Side-chain substitutions in a minibinder against a DUF6265 family protein

A binding site made of strands and loops poses a problem of chemical balance: burying nonpolar surface is favorable, but every polar group stripped of water needs a new partner. Here the site belongs to a DUF6265 family protein from Ekhidna sp., possibly a single domain of it, and the binder has 65 residues. All structures and effects on binding are computed by modelling the interface, and none is measured.

Target sequence: MMKKSILIVFGLFFAHFSFSQAMEDFKWLEGKWERQNVRPGTTAFEVWERTSDGYSGLGISMRGADTTFVESLALVEKDETIYYVANVSSNAEPTYFKVTEISKTGFESENPQHDFPKKIQYFLEGEKLTAVISAGEKTMGFIFKKMN

Starting binder: MEKEKYEYTFIIKNEKGDALEEFTMTLTEEDKDEMLEFLLDYAEQMYDNPTVEIKDKDGESLKER

The two are predicted to dock like this:
Amino acid sequence: MMKKSILIVFGLFFAHFSFSQAMEDFKWLEGKWERQNVRPGTTAFEVWERTSDGYSGLGISMRGADTTFVESLALVEKDETIYYVANVSSNAEPTYFKVTEISKTGFESENPQHDFPKKIQYFLEGEKLTAVISAGEKTMGFIFKKMN
Amino acid sequence: MEKEKYEYTFIIKNEKGDALEEFTMTLTEEDKDEMLEFLLDYAEQMYDNPTVEIKDKDGESLKER
């Protein structure tokens, strides 16, 4: 009982960061990241840039010279809450995931109303960036290395 | 009205038909189709000539692409 209560308290503690300071905590995300867990002939990358209201991201996959997948991404602040925003195509409604945890080298975001994913996590280990999307025990991992 | 959800199992397979990854989700029919497209793009990035099979809750194959 007490161990579970302590873990809940620690989770809630991280959610009280200042939002202007918290947006600075995402600076490590800036840059171009090349996906590593792809087969030969596929190129995939994410590019993150600072904007006036947060960060803008773009995910692109290519097969040779052909673009095969495009996703628009963002980190934005709305009503004192930071959201990870994903839009798989210009015709789809964007999906908002509330950022619930922030560290110096990662973040976690959630949307329990979404069927899959319900959670999106990014974490940095040296120059290796891992993005994990999940719902319950099912996960998909995307592994990137920073490009120069 | 149009919000009924059903359990689906998505199976990513290699060229030989071996299961590589499996995902069980409860989705509307529309969201199932969107998930299929997402998983096809995901699988094509990782595997050579993959397919994705969708099974219903009883294990009956509904579609494979």

The starting binder has no reliably predicted position on the target. Each step makes substitutions in the best design so far and is compared with it.

Once Glu7Leu, Met46Phe and Asp48Asn are made in the first strand, the helix and the following loop, the predicted interaction is undermined. The set removes two negative charges, but neither version docks convincingly, so contacts cannot explain the decline.

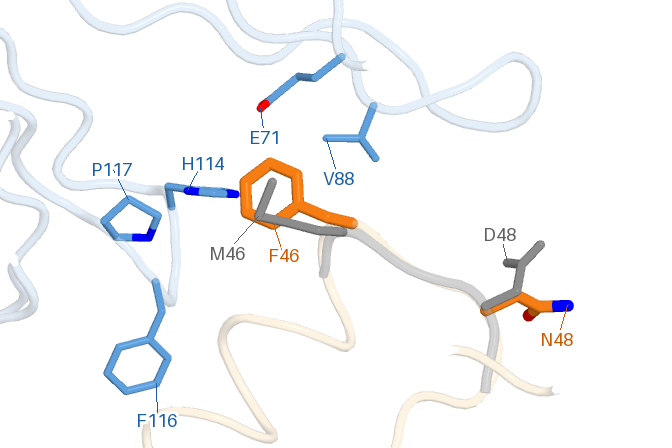
Met46Phe and Asp48Asn near target His114 and Phe116, with the old binder laid onto the new pose, old side chains gray, new ones orange and target residues blue. Dashes in these pictures mark polar contacts in a single prediction; only those that persist from model to model count as bonds in the text.

In the variant with Glu22Asp in the second strand and Asp31His, Tyr42Leu and Met46Asp in the helix, predicted binding is about the same. Its placement remains uncertain, and the starting design stays.

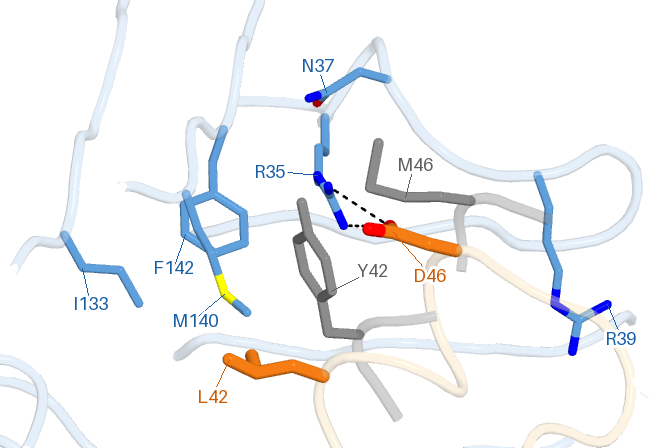
Tyr42Leu and Met46Asp with target Arg35, Arg39, Met140 and Phe142.

With Met25Phe in the second strand and Asp41Asn and Glu44Ala in the helix, the binder is predicted to perform like the starting design. Adding a ring and removing two acids yields no defined interface, and the set is not kept.

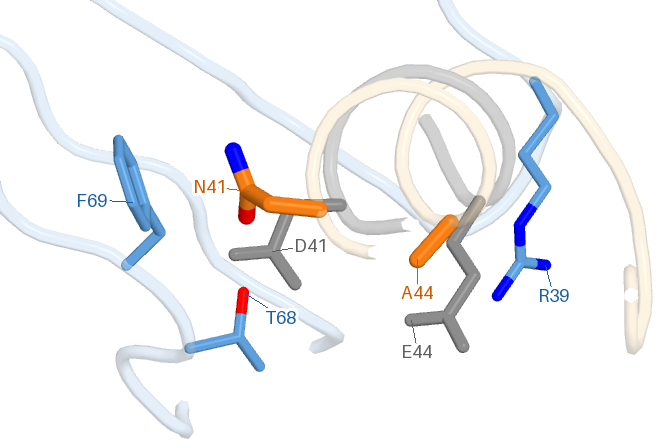
Asp41Asn and Glu44Ala with target Arg39, Thr68 and Phe69.

Once Lys5Asp, Thr24Ile and Phe38His are made in a loop, the second strand and the helix, the binder is expected to grip more loosely. Histidine makes position 38 more polar, but without a dependable pose the cause is unknown.

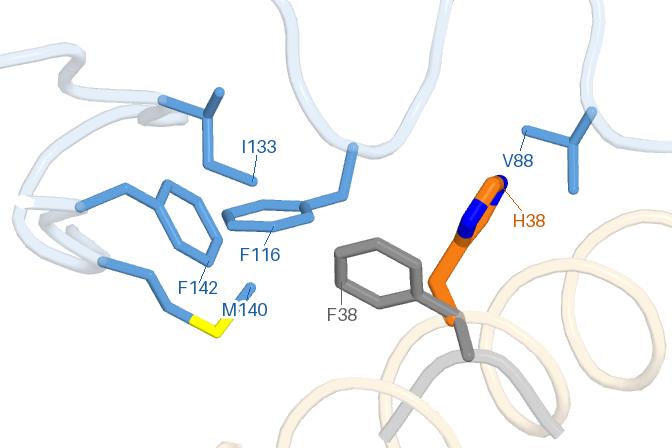
Phe38His with target Phe116, Ile133, Met140 and Phe142.

When the strand takes Phe23Leu and the helix Glu44Asp, the modelled interaction stays about level. Both side chains shrink while keeping their character, no clear pose emerges, and the starting design remains.

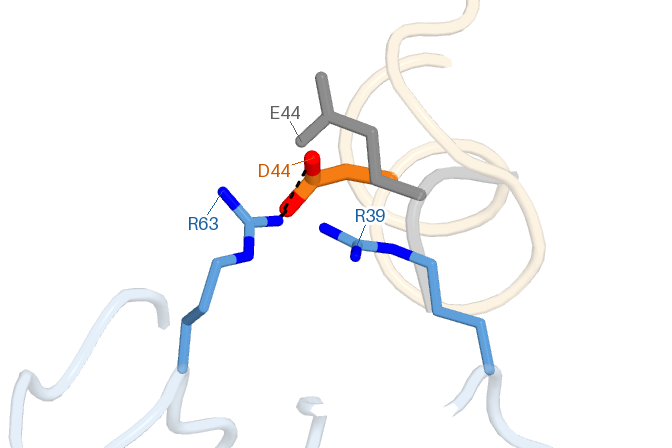
Glu44Asp with target Arg39 and Arg63.

In the Phe23Tyr, Glu44Ala and Gln45Glu variant, the predicted interaction is strengthened, and this becomes the best design so far. A defined pose appears, with strand residue Tyr23 against target Met140. On the helix, the backbone of Ala44 hydrogen-bonds to target Arg39. Glu45 forms a salt bridge with target Arg35, a hydrogen bond with target Ser61 and a backbone-to-backbone bond with target Arg39, while resting against target Thr42 and Ser61. A carboxylate suits this basic, polar patch and plausibly anchors the helix. Glu44Ala brought no gain in its earlier combination, but no member of this set is tested alone.

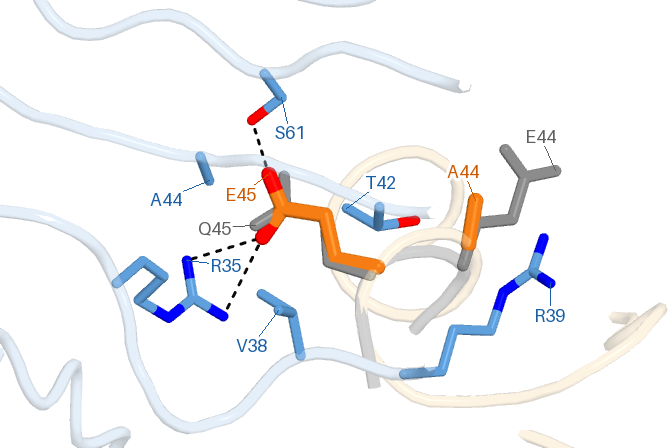
Gln45Glu and Glu44Ala with target Arg35, Arg39, Thr42 and Ser61.

With Phe38Leu, Met46Thr and Asp48Ser, the binder is predicted to match the best design so far, though in a different pose. Phe38 lay against target Ile133 and Met140, whereas Leu38 meets target Phe69 and Phe142. Position 46 loses its faint contacts, and position 48 its salt bridge with target Arg39. The new packing may offset these losses, but the set is not adopted.

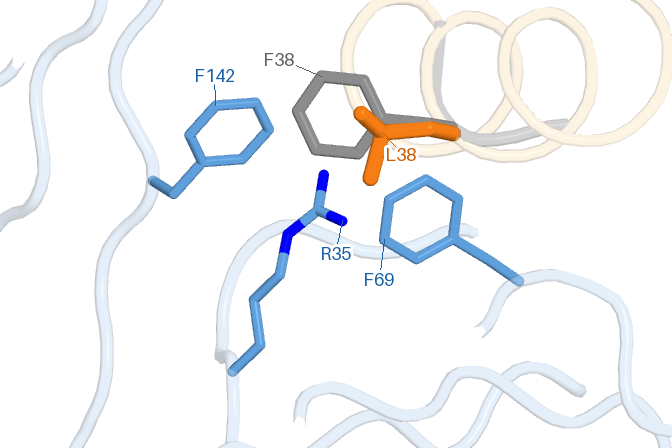
Phe38Leu with target Arg35, Phe69 and Phe142, the old binder laid onto the new pose.

Once Met35Lys and Tyr47Trp are made, the binder is expected to hold the target far more loosely, and its pose becomes uncertain. Helix residue Met35 lay against target Phe116, where a charge is probably costly to bury. The bulkier Trp47 could also disturb the loop, whose backbone at Tyr47 bonded to target Arg39.

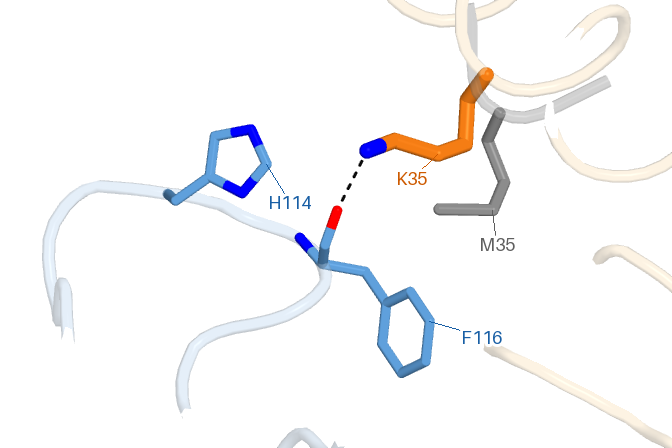
Met35Lys with target His114 and Phe116.

After Asp31Gly, Asp41Asn and Thr51Ser, the predicted interaction is strengthened, and all three carry forward. Asp31 sat near the like charge of target Asp115, so glycine probably relieves repulsion. Binder Thr28 now hydrogen-bonds to that aspartate through both backbone and side chain, although binder Lys5 approaches the like charge of target Lys118. Asn41 keeps the packing against target Phe69 without a charge, and third-strand position 51 has no lasting contact in either form.

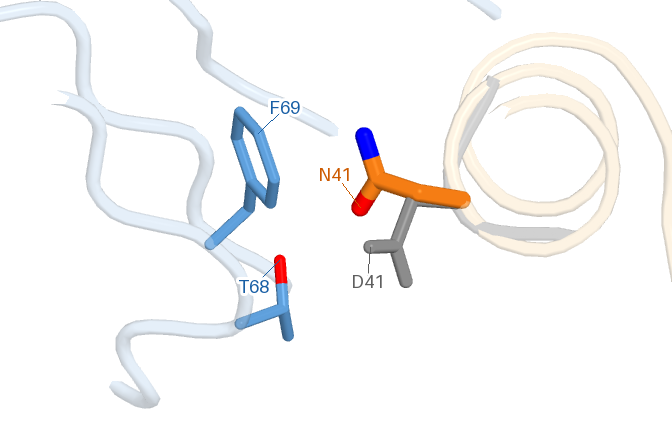
Asp41Asn with target Thr68 and Phe69.

In the variant with Met35Leu and Leu36Phe in the helix, computed binding improves, giving a new best design so far. Leu35 lies against target Phe116 as methionine did, and position 36 stays clear of the target. The contacts do not explain the gain, although the less flexible leucine may fit the ring better.

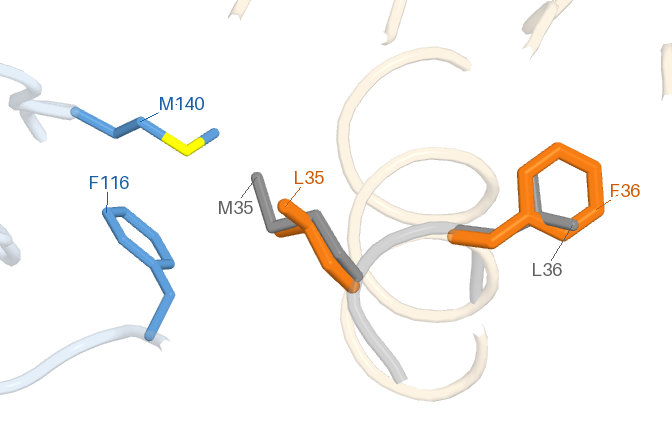
Met35Leu and Leu36Phe with target Phe116 and Met140.

With Leu27Arg, Glu34Asp, Leu39Phe and Tyr47Arg, the binder is predicted to underperform the best design so far. Strand position 27 trades packing on target Asp115 for a salt bridge with it and a hydrogen bond to the target Phe116 backbone. However, binder Lys5 loses its own bridge to that aspartate, and the shorter Asp34 loses the hydrogen bond to target His114. Positions 39 and 47 keep their contacts, while those around target Lys138 are rearranged. The new salt bridge may merely displace an existing one.

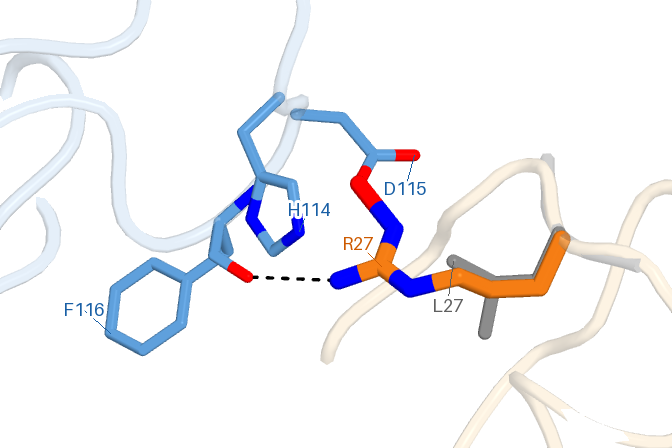
Leu27Arg with target His114, Asp115 and Phe116, the old binder laid onto the new pose.

Once Ala44Asp, Glu45Ile, Met46Phe and Lys55Glu are made, the predicted grip is far looser, with no reliable pose. Isoleucine cannot reproduce the side-chain bonds of Glu45 to target Arg35 and Ser61, a likely cause. Its altered neighbors may contribute, since Ala44 bonded to target Arg39 and Met46 lay against target Asn37. Lys55 had no persistent contact.

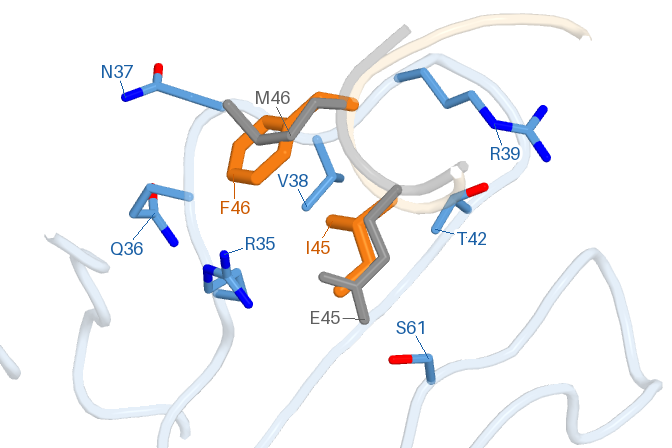
Glu45Ile and Met46Phe with target Arg35, Asn37, Arg39 and Ser61.

When the helix takes Phe38Ile, Leu39Arg and Met46Tyr, the modelled interaction is severely undermined and docking becomes uncertain. Phe38 covered target Ile133, Met140 and Phe142, and Leu39 also met target Met140. Losing the ring while bringing a charge to this nonpolar patch probably spoils the packing, though the added bulk at 46 may also matter.

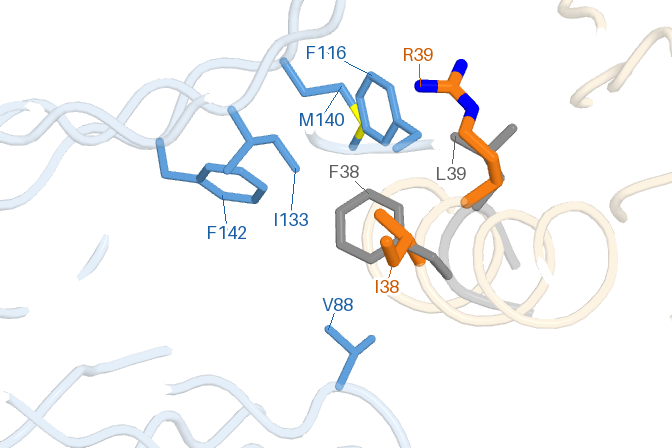
Phe38Ile and Leu39Arg with target Ile133, Met140 and Phe142.

In the Lys5Arg, Phe10Leu, Thr26Pro and Glu34Gln variant, the predicted interaction is strengthened, and the set is kept. Loop residue Arg5 retains the salt bridge with target Asp115, adds a hydrogen bond to the target Gln113 backbone and no longer crowds target Lys118. Its guanidinium group, able to donate several hydrogen bonds, may account for the gain. Position 10 remains away from the target, and Pro26 only grazes target Asp115. Binder Tyr23 gains packing on target Lys138, while position 34 gives up its bond to target His114 and Phe38 its contact with target Phe142.

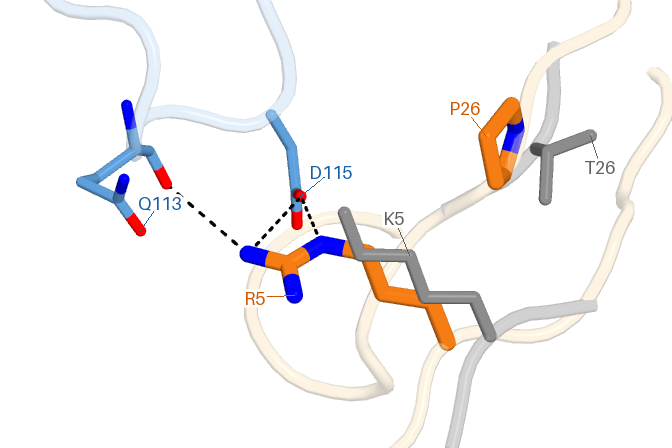
Lys5Arg and Thr26Pro with target Gln113 and Asp115.

With Glu45Arg, Met46Phe and Tyr47Phe, the binder is predicted to fall far below the best design so far, with no settled pose. Reversing the charge at 45 probably turns attraction to target Arg35 into repulsion. Met46 made only glancing contacts and Tyr47 bonded through its backbone, so their roles are less clear.

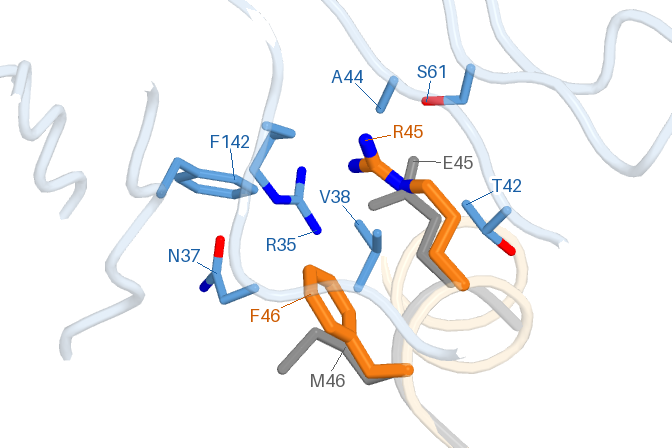
Glu45Arg and Met46Phe with target Arg35, Asn37 and Ser61, the variant laid onto the earlier design's pose.

Once Arg5Asn, Leu27Arg, Leu35Trp and Glu45Tyr are made, the expected grip is far weaker and the pose is lost. Neither Asn5 nor Tyr45 can keep the salt bridges to target Asp115 and Arg35, respectively, and tryptophan may be too large beside target Phe116. Arg27 allowed docking earlier, so it is unlikely to be the sole cause.

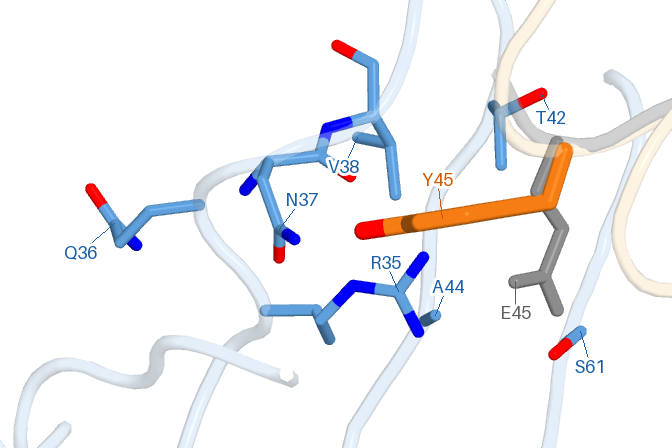
Glu45Tyr with target Arg35, Thr42 and Ser61, the variant laid onto the earlier design's pose.

After Tyr23Asn, Met25Phe, Ala44Trp and Asp48Phe, the predicted interaction is sharply undermined, with no dependable pose. Asparagine lacks the ring that lay against target Lys138 and Met140, and Phe25 reshapes the side chain that met target Phe116 and Lys138. Large rings also replace Ala44 and Asp48 beside target Arg39, removing a salt bridge. Any of these could contribute.

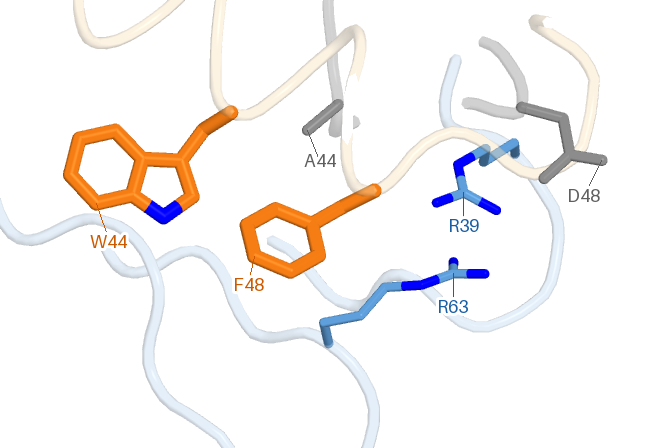
Ala44Trp and Asp48Phe with target Arg39 and Arg63, the variant laid onto the earlier design's pose.

The best design overall is the one that introduced Lys5Arg, Phe10Leu, Thr26Pro and Glu34Gln. It has a confidently modelled interface and is predicted to bind far better than the starting design.

Final binder: MEKERYEYTLIIKNEKGDALEEYTMPLTEEGKDQLFEFLLNYAAEMYDNPSVEIKDKDGESLKER

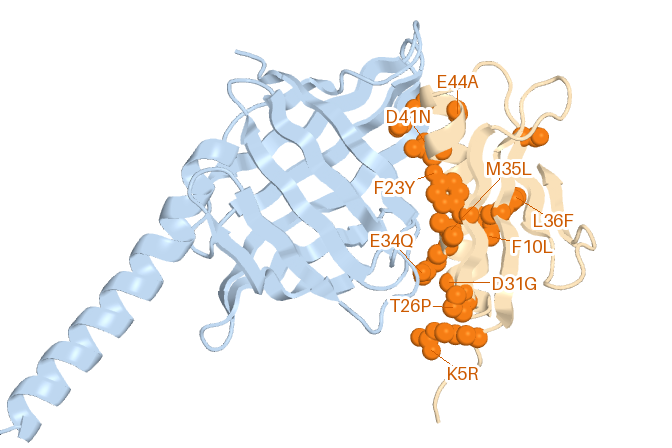
The final complex, with the target pale blue, the binder pale orange and side chains that differ from the start as orange spheres.

The predictions favor a nonpolar center with polar anchors on either side, although grouped substitutions leave individual contributions uncertain. In the center, binder Tyr23, Met25, Leu35, Phe38, Leu39 and Tyr42 cover target Phe69, Phe116, Ile133, Lys138, Met140 and Phe142, with neutral Asn41 also against Phe69. One anchor is Glu45, facing target Arg35 and Ser61, supported by Asp48 and the backbones of Ala44 and Tyr47 at target Arg39. The other surrounds target Asp115, with arginine at binder position 5, leucine at 27, hydrogen-bonding threonine at 28 and no acid at 31. The predictions argue against replacing Glu45, placing charges at 35 or 39, and adding large rings at 35, 44 or 46.